Designing a nanobody against pyocin activator protein PrtN

The target is pyocin activator protein PrtN from Xanthomonadaceae, possibly a single domain of it: MAAWVQRIPAMADQMPASPLLAAEHALVQRYGELMDSAALTEFFKFPHERALGRAASKDDFPVPVFRLAGRNGWFARTRDVAAWLTQLAPPSP

The starting nanobody, numbered sequentially along its chain, is: QVQLQESGGGLVQAGGSLRLSCAASGRTDSIANMGWFRQAPGKEREFVAAVNWLEDKTYYADSVKGRFTISRDNAKNTVFLQMNSLKPEDTAVYYCAGAYILIFTKDAEDYEYWGKGTQVTVSS

Modelled complex:
């Protein structure tokens, strides 16, 4: 029982109050509070950052994206990505 | 990798119906978008319809909305395109395509896998 605890994913180490808080906590551990273009490319599985940039420039990107002064590329709040993730339908068994 | 094979194309009269199938084989568990594009002679390949499996959501080009229906089997290995109320302007080679990207995309360059295409011809 206790011997396998360290192999449980990091999300299992904490008992979050809601699914959104759980998803946000896990994503913040990996990406921080703010996801840059590289993080968004990795998370959404874009083939490269140029493909992310093309998608982010359109009005229909599924999470809010924005620019920061003095920084290149697109950014999103990790909380907004977590919110999108919690809206996905679970896979059918 | 992933192989895609279309079937169900053919010749049909205007107002008629066809049902296209696309069978996927190989490492299909990573595909999040699967759908259909078409290319008429002298035109660029255009988006027709797709299913995003993570969102459990279907998407359609405006030109086919209400006439075409995309669906899938339970194993997520086959998608179908039911084409009703066909018009001569629907004449094209129809391609099945698959993409790893988690969000919906209508841009053909985001799709990594392509079938060889099946001809659909709608006569007056």
């Amino acid at each position: 029982m206790a011997a396998w605890v360290q192999r449980i994913p990091a999300m299992a180490d904490q008992m979050p109050a809601s699914p959104l808080l759980a998803a946000e906590h896990a994503l913040v551990q990996r990406y921080g509070e703010l996801m840059d273009s590289a993080a968004l490319t990795e998370f959404f599985k874009f083939p490269h950052e140029r493909a992310l940039g093309r998608a982010a420039s359109k009005d229909d990107f599924p999470v809010p994206v924005f620019r920061l002064a003095g920084r290149n590329g697109w950014f999103a709040r990790t909380r907004d990505v977590a919110a999108w993730l919690t809206q996905l339908a679970p896979p059918s068994p | 990798q992933v192989q895609l094979q279309e079937s169900g194309g053919g010749l049909v009269q205007a107002g008629g119906s066809l049902r296209l199938s696309c069978a996927a084989s190989g490492r299909t568990d990573s595909i999040a978008n699967m759908g259909w594009f078409r290319q008429a002679p002298g035109k660029e390949r255009e988006f027709v319809a797709a299913v995003n499996w993570l969102e459990d959501k279907t998407y359609y080009a405006d030109s086919v909305k209400g006439r075409f229906t995309i669906s899938r089997d339970n194993a997520k290995n086959t998608v179908f395109l039911q084409m009703n109320s066909l018009k001569p302007e629907d004449t094209a080679v129809y391609y099945c395509a698959g993409a790893y990207i988690l969000i919906f995309t209508k841009d053909a360059e985001d799709y990594e896998y392509w079938g060889k295409g099946t001809q659909v011809t709608v006569s007056s």

All structures and binding effects here come from computer modelling rather than measurement.

Round 1. Does replacing leucine 102 with alanine, in the binder's CDR3 loop, increase predicted binding, decrease it or leave it unchanged?

Result: Decreased. Leu102 rests against the target's Phe44, Lys45 and Trp84, and its backbone forms a hydrogen bond with that of Phe44. With alanine, the model cannot place the binder reliably. A methyl group is probably too small to cover this largely aromatic patch.

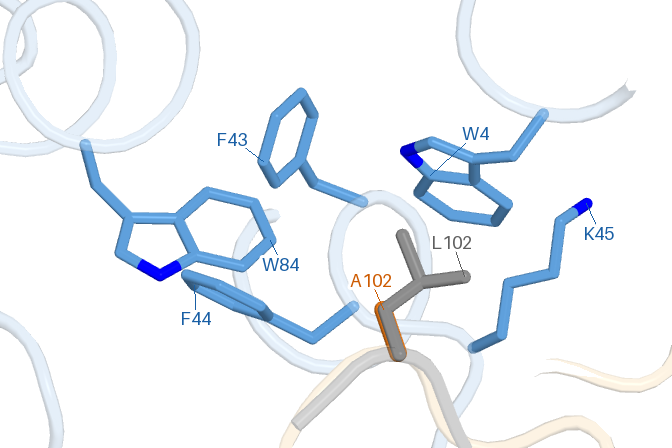
Leucine 102 to alanine near the target's Phe44, Lys45 and Trp84, with the old side chain gray, the new one orange and target residues blue. Each close-up shows one of several predicted models, with close polar atoms joined by dashes; a bond that most other predictions lack is treated as absent in the text.

Round 2. Is a binder with alanine 32 to valine in CDR1 and glutamate 55 to leucine in CDR2 worth pursuing?

Result: No, it is predicted to bind worse. Ala32 has no lasting contact with the target, while Glu55 lies against the target's Leu88. Leucine might seem a natural partner there, but the variant has no dependable binding position. Either replacement could be responsible.

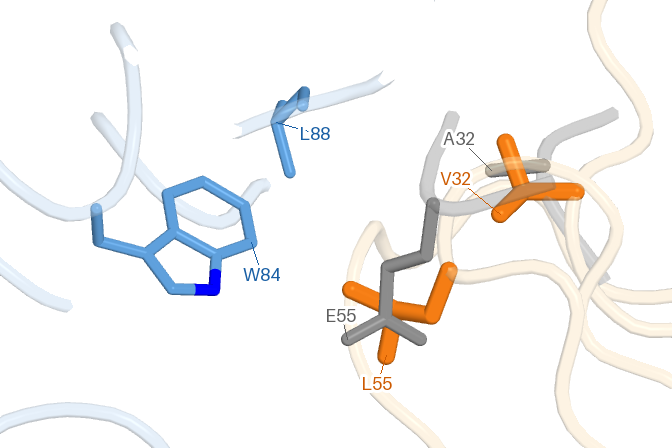
Glutamate 55 to leucine and alanine 32 to valine, with the target's Trp84 and Leu88.

Round 3. In which direction does isoleucine 101 to alanine, in CDR3, push predicted binding?

Result: Upward. Alanine keeps isoleucine's contact with the target's Phe46. Further along the loop, the binder's Asp107 now nestles against the target's Arg54, and its Asp110 against the target's Ala51. The smaller side chain may let the loop settle closer. This design becomes the running best.

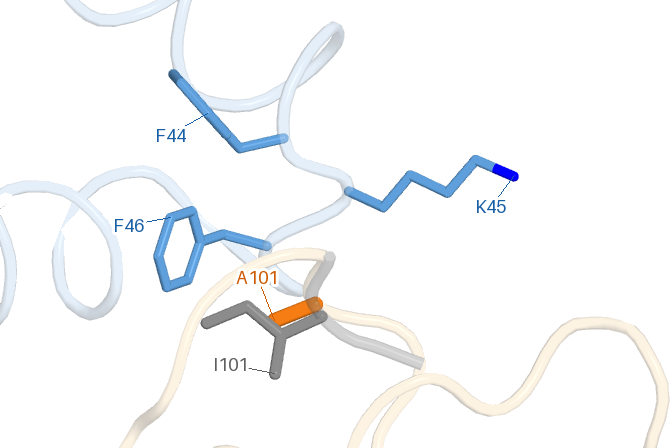
Isoleucine 101 to alanine, with the target's Phe44, Lys45 and Phe46.

Round 4. How would you classify the effect of the binder's leucine 102 to asparagine: increased, decreased or unchanged?

Result: Predicted binding is greatly decreased. Leucine's contacts with the target's Phe44, Lys45 and Trp84 give way to an uncertain placement. Asparagine is close to leucine in size, but its amide is costly to bury without hydrogen-bond partners, so this patch seems to need a nonpolar surface as well as bulk.

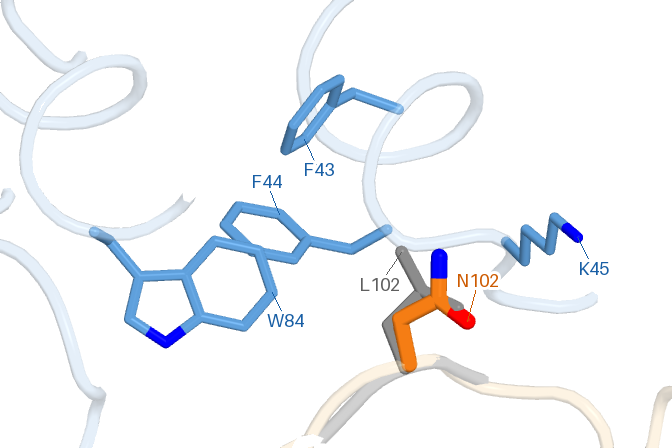
Leucine 102 to asparagine, with the target's Phe43, Phe44, Lys45 and Trp84.

Round 5. Is it worth pursuing isoleucine 31 to proline in CDR1 together with leucine 102 to valine in CDR3?

Result: No, modelled binding is weaker. Position 31 makes no consistent target contact before or after, and Val102 retains leucine's backbone hydrogen bond and all its neighbors. The contacts do not explain the loss. Valine may fill the space less well, or proline may distort CDR1.

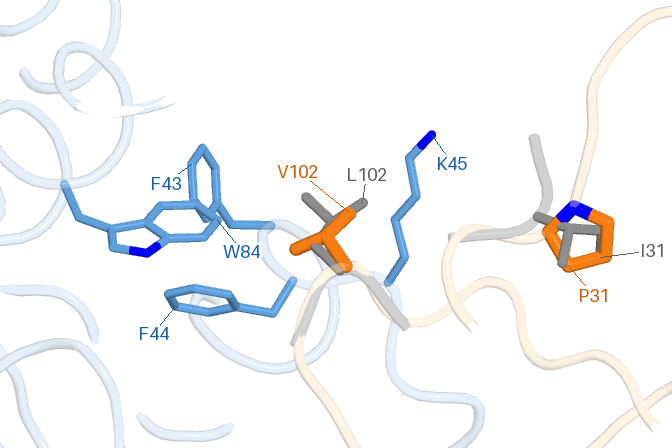
Leucine 102 to valine and isoleucine 31 to proline, with the target's Phe44, Lys45 and Trp84.

Round 6. Which way does aspartate 29 to tryptophan, in CDR1, move predicted binding?

Result: Sharply downward. Asp29 has no stable contact with the target, yet with tryptophan the model finds no convincing arrangement of the complex. No lost contact accounts for this. The small, charged aspartate may help shape its loop.

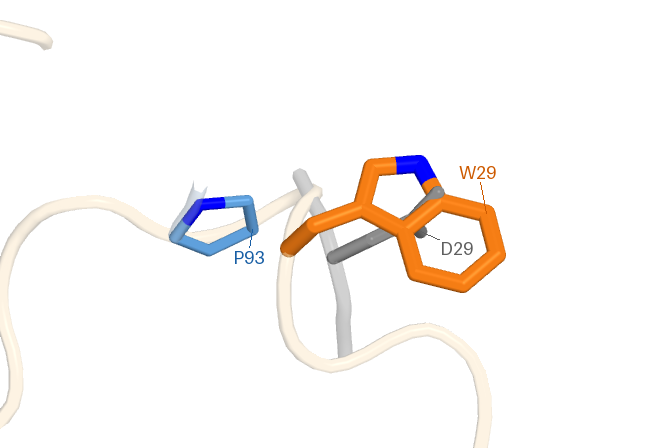
Aspartate 29 to tryptophan, laid onto the earlier design's pose, with the target's Pro93.

Round 7. Classify the predicted effect on binding of glutamate 109 to serine, in CDR3.

Result: Greatly decreased. Glu109 forms salt bridges with the target's Arg50 and Arg54 and also lies along Arg54. The serine variant cannot be positioned with confidence. Serine is short and neutral, so it presumably lacks both the reach and the charge to hold these arginines.

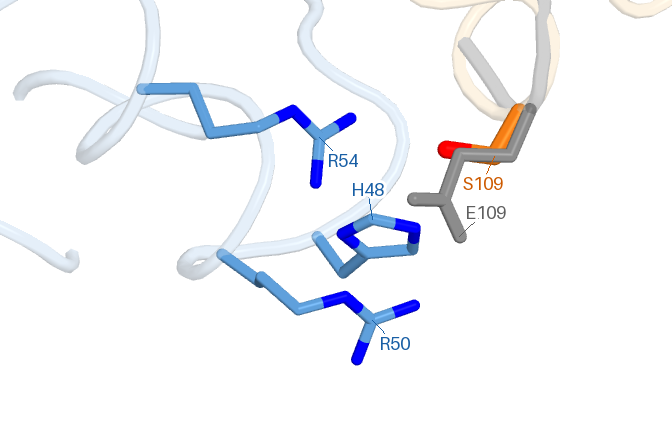
Glutamate 109 to serine, laid onto the earlier design's pose, with the target's Arg50 and Arg54.

Round 8. Is the binder's alanine 101 to glutamate worth pursuing?

Result: No, it is expected to bind far worse. Ala101 sits against the target's Phe46, whereas glutamate leaves the binding position unresolved. A longer, charged side chain is probably a poor match for a close approach to an aromatic ring.

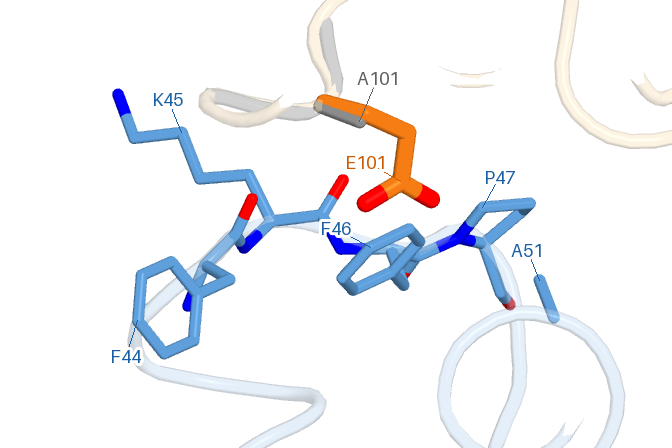
Alanine 101 to glutamate, laid onto the earlier design's pose, with the target's Phe46 and nearby residues.

Round 9. In which direction does leucine 54 to lysine, in CDR2, push predicted binding?

Result: Nowhere; it stays about level. In the running best, Leu54 only grazes the target's Leu88 and Ala89, and lysine does the same. The binder's Asp110 picks up a contact with the target's Pro47, to no evident benefit. Position 54 seems peripheral enough to accept a charge, but the replacement is not kept.

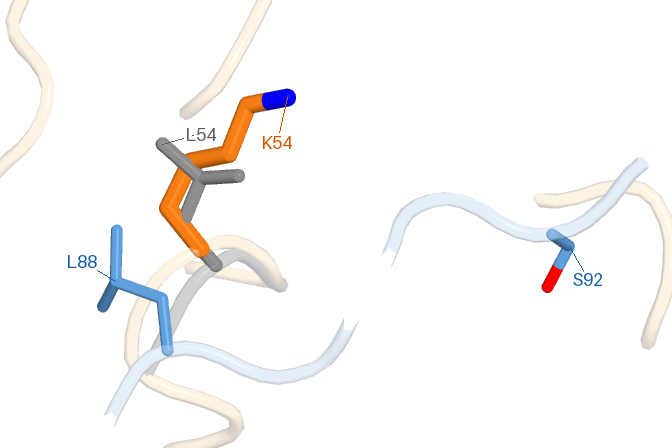
Leucine 54 to lysine, with the target's Leu88 and Ser92.

Round 10. Is binding increased, decreased or unchanged by threonine 28 to alanine with aspartate 29 to tyrosine, both in CDR1?

Result: Greatly decreased, by prediction. Neither original residue holds on to the target, and the variant has no trustworthy placement, so contacts offer no explanation. The loss echoes that with tryptophan at position 29, though Ala28 may contribute.

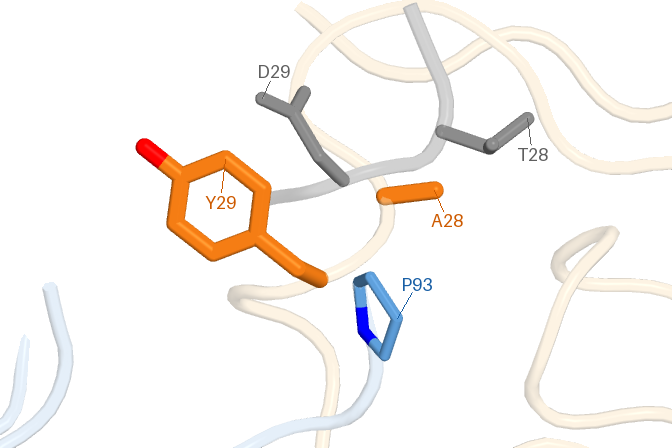
Aspartate 29 to tyrosine and threonine 28 to alanine, with the target's Pro93.

Round 11. Is a binder carrying aspartate 29 to isoleucine and leucine 102 to isoleucine worth pursuing?

Result: No, its predicted binding is much weaker. Asp29 makes no regular target contact, while Leu102 meets the target's Phe44, Lys45 and Trp84; after the replacements, the model cannot settle on a complex. Isoleucine branches nearer the backbone than leucine and may fit differently, but losing Asp29 could be enough by itself.

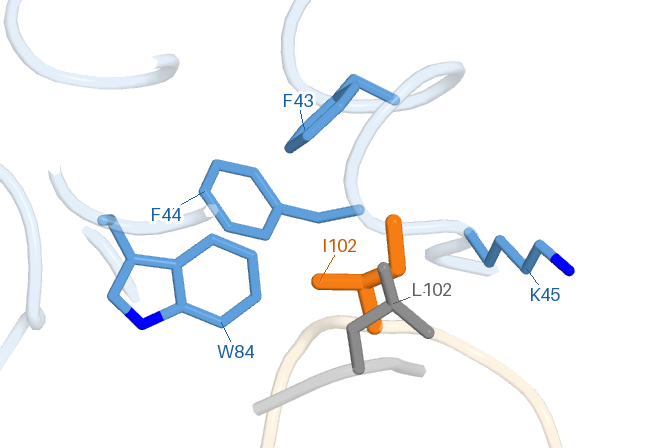
Leucine 102 to isoleucine, laid onto the earlier design's pose, with the target's Phe44, Lys45 and Trp84.

Round 12. Where does aspartate 110 to tyrosine, in CDR3, send predicted binding?

Result: Steeply downward. Asp110 touches the target's Ala51 and forms a salt bridge with its Arg54. With tyrosine, the binder's position becomes uncertain. The replacement likely removes a useful charge, and the ring may also crowd the target's helix.

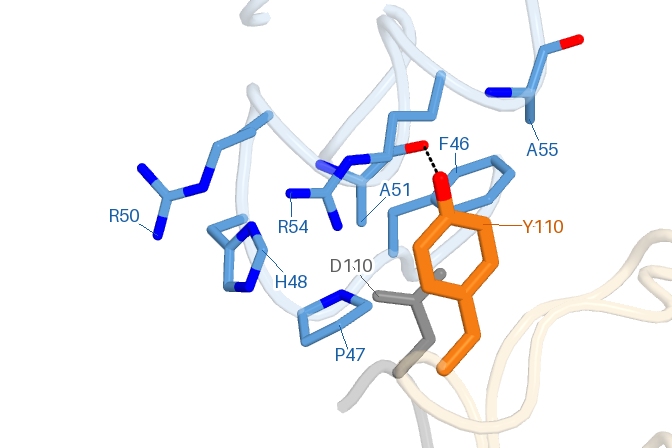
Aspartate 110 to tyrosine, with the target's Arg50, Ala51 and Arg54.

Round 13. Classify the combined effect on predicted binding of leucine 102 to phenylalanine and aspartate 107 to glutamate, both in CDR3.

Result: Increased. Phe102 keeps leucine's contacts and backbone hydrogen bond and also reaches the target's Phe43, plausibly a good fit of ring among rings. Glu107 stays against the target's Arg54 but lacks aspartate's salt bridge. Meanwhile, the binder's Ile103 loses the target's Phe61 and Trp84, and the binder's Asp110 shifts from the target's Ala51 to Pro47. Neither replacement can be credited alone, and both enter the running best.

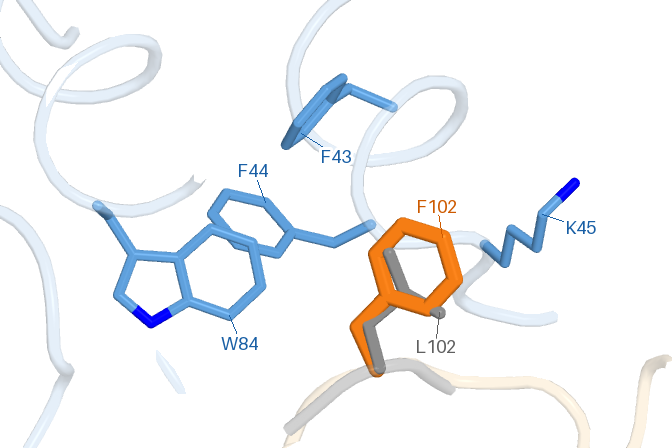
Leucine 102 to phenylalanine, with the target's Phe43, Phe44, Lys45 and Trp84.

Round 14. Is the binder's glutamate 109 to valine worth pursuing?

Result: No, computed binding is far weaker. The salt bridges to the target's Arg50 and Arg54 vanish, and valine merely brushes Arg54. The binder's Leu54 and Ile103 gain contacts with the target's Leu88 and Phe61 respectively, while its Asp110 leaves the target's Pro47. Taken with serine, this suggests that position 109 needs its negative charge.

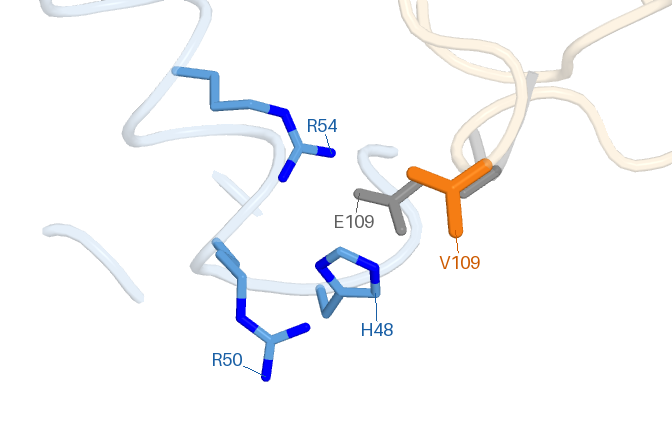
Glutamate 109 to valine, with the target's His48, Arg50 and Arg54.

Round 15. In which direction do tyrosine 100 to asparagine and isoleucine 103 to tyrosine, both in CDR3, push predicted binding?

Result: Strongly downward. Tyr100 just skims the target's Lys45, and asparagine skims Phe44 as well. Ile103 sits among the target's Phe44, Phe46 and Pro62. Tyr103 gives up Phe44, adds Ala55, Asp60 and Phe61, and forms a hydrogen bond with Asp60, while the binder's Asp110 loses the target's Pro47. A wider spread of contacts need not mean a better fit, although this pair cannot show which replacement is at fault.

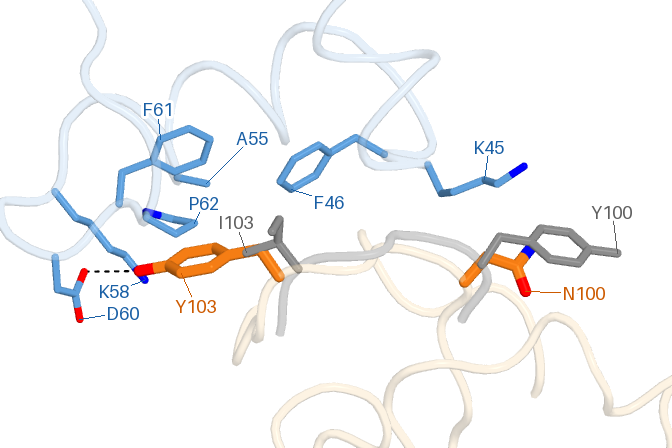
Isoleucine 103 to tyrosine and tyrosine 100 to asparagine, with the target's Lys45, Phe46, Asp60 and Pro62.

Round 16. With the binder's isoleucine 103 to tyrosine alone, is predicted binding increased, decreased or unchanged?

Result: Greatly decreased. Isoleucine's fit against the target's Phe44, Phe46 and Pro62 is lost, and no reliable arrangement takes its place. Tyrosine is therefore sufficient for a large loss, perhaps because its long ring and polar tip do not suit a compact hydrophobic pocket.

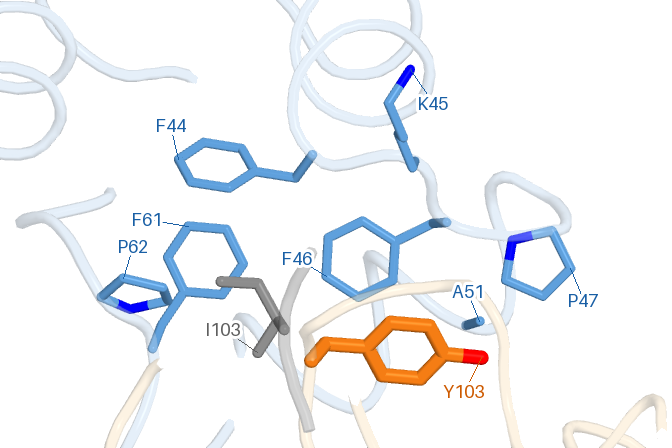
Isoleucine 103 to tyrosine, with the target's Phe44, Phe46, Phe61 and Pro62.

Round 17. Is the binder's isoleucine 103 to arginine worth pursuing?

Result: No, it is predicted to bind much worse. Where isoleucine tucks between the target's Phe44, Phe46 and Pro62, arginine leaves the model unsure how the proteins meet. Like tyrosine, it is longer and more polar than isoleucine, which supports the idea of a snug, oily site.

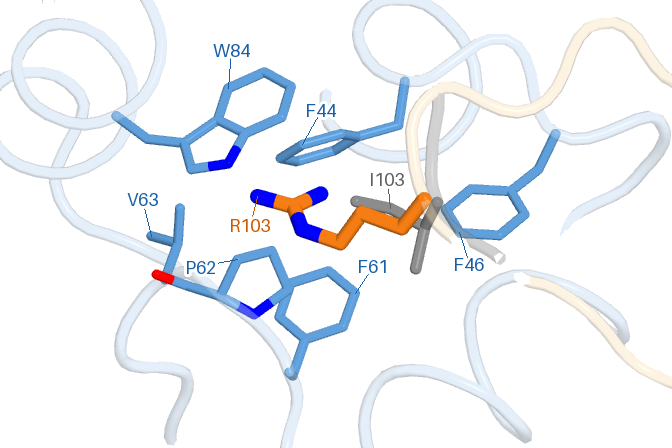
Isoleucine 103 to arginine, laid onto the earlier design's pose, with the target's Phe44, Phe46, Phe61 and Pro62.

Round 18. Which way do aspartate 56 to arginine in CDR2 and phenylalanine 102 to leucine in CDR3 move predicted binding?

Result: Neither way; it stays roughly put. Position 56 has no persistent target contact with either side chain. Leu102 gives up the target's Phe43 but keeps the other contacts and the backbone hydrogen bond, and the binder's Ile103 regains the target's Phe61 and Trp84. These shifts may offset each other, which cautions against crediting phenylalanine alone for the earlier gain. The running best keeps Asp56 and Phe102.

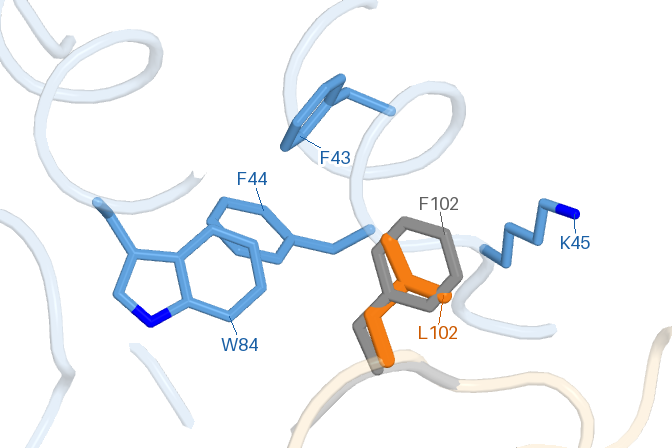
Phenylalanine 102 to leucine, with the target's Phe43, Phe44, Lys45 and Trp84.

Round 19. Classify the effect of the binder's tyrosine 100 to lysine on predicted binding.

Result: Increased. Both side chains make only glancing contact with the target's Lys45, so the contacts do not explain the gain. An indirect effect on the shape of CDR3 is possible. Lys100 joins the running best.

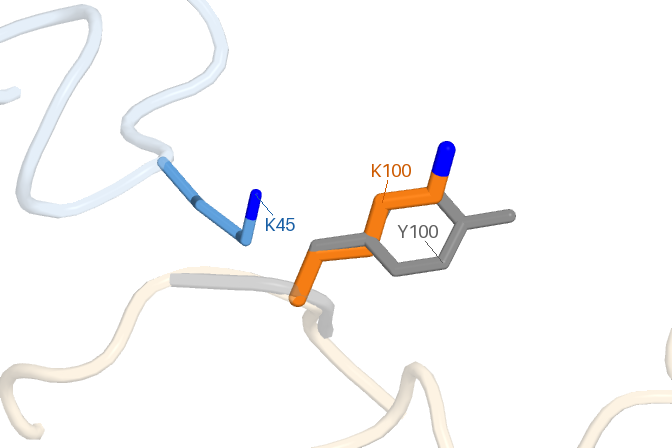
Tyrosine 100 to lysine, with the target's Lys45.

The best design overall carries tyrosine 100 to lysine, isoleucine 101 to alanine, leucine 102 to phenylalanine and aspartate 107 to glutamate. It is predicted to bind far better than the starting nanobody, though its modelled interface is only moderately certain.

Its sequence is: QVQLQESGGGLVQAGGSLRLSCAASGRTDSIANMGWFRQAPGKEREFVAAVNWLEDKTYYADSVKGRFTISRDNAKNTVFLQMNSLKPEDTAVYYCAGAKAFIFTKEAEDYEYWGKGTQVTVSS

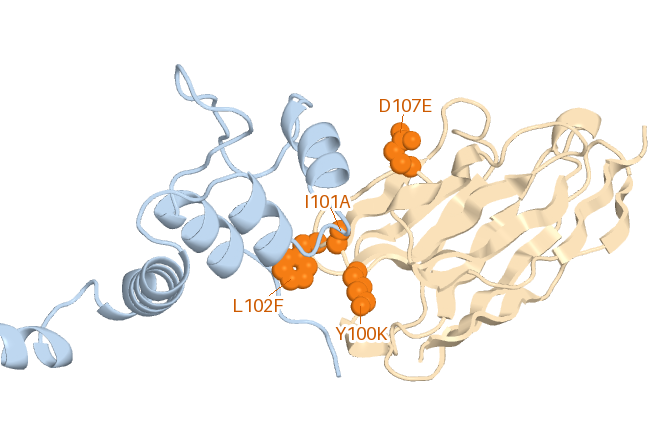
The whole final complex, with the target pale blue, the binder pale orange and side chains that differ from the start as orange spheres.

The predictions favor a CDR3 that pairs a hydrophobic stretch with an acidic one. Against the target's aromatic patch, they favor a small alanine at binder position 101 beside Phe46, phenylalanine or leucine at 102 against Phe44, Lys45 and Trp84 with a backbone hydrogen bond to Phe44, and isoleucine at 103 among Phe44, Phe46 and Pro62. Facing the target's arginines, they favor the binder's Glu109, which bridges to Arg50 and Arg54, and its Asp110, which bridges to Arg54, with its Glu107 alongside. At the edge, lysine is preferred to tyrosine at binder position 100, and position 54 accepts leucine or lysine.

The predictions argue against glutamate at binder position 101, small or polar side chains at 102, long polar ones at 103, and removing the charge at 109 or 110. They also disfavor bulky hydrophobic replacements for the binder's Asp29, even though it makes no lasting contact with the target.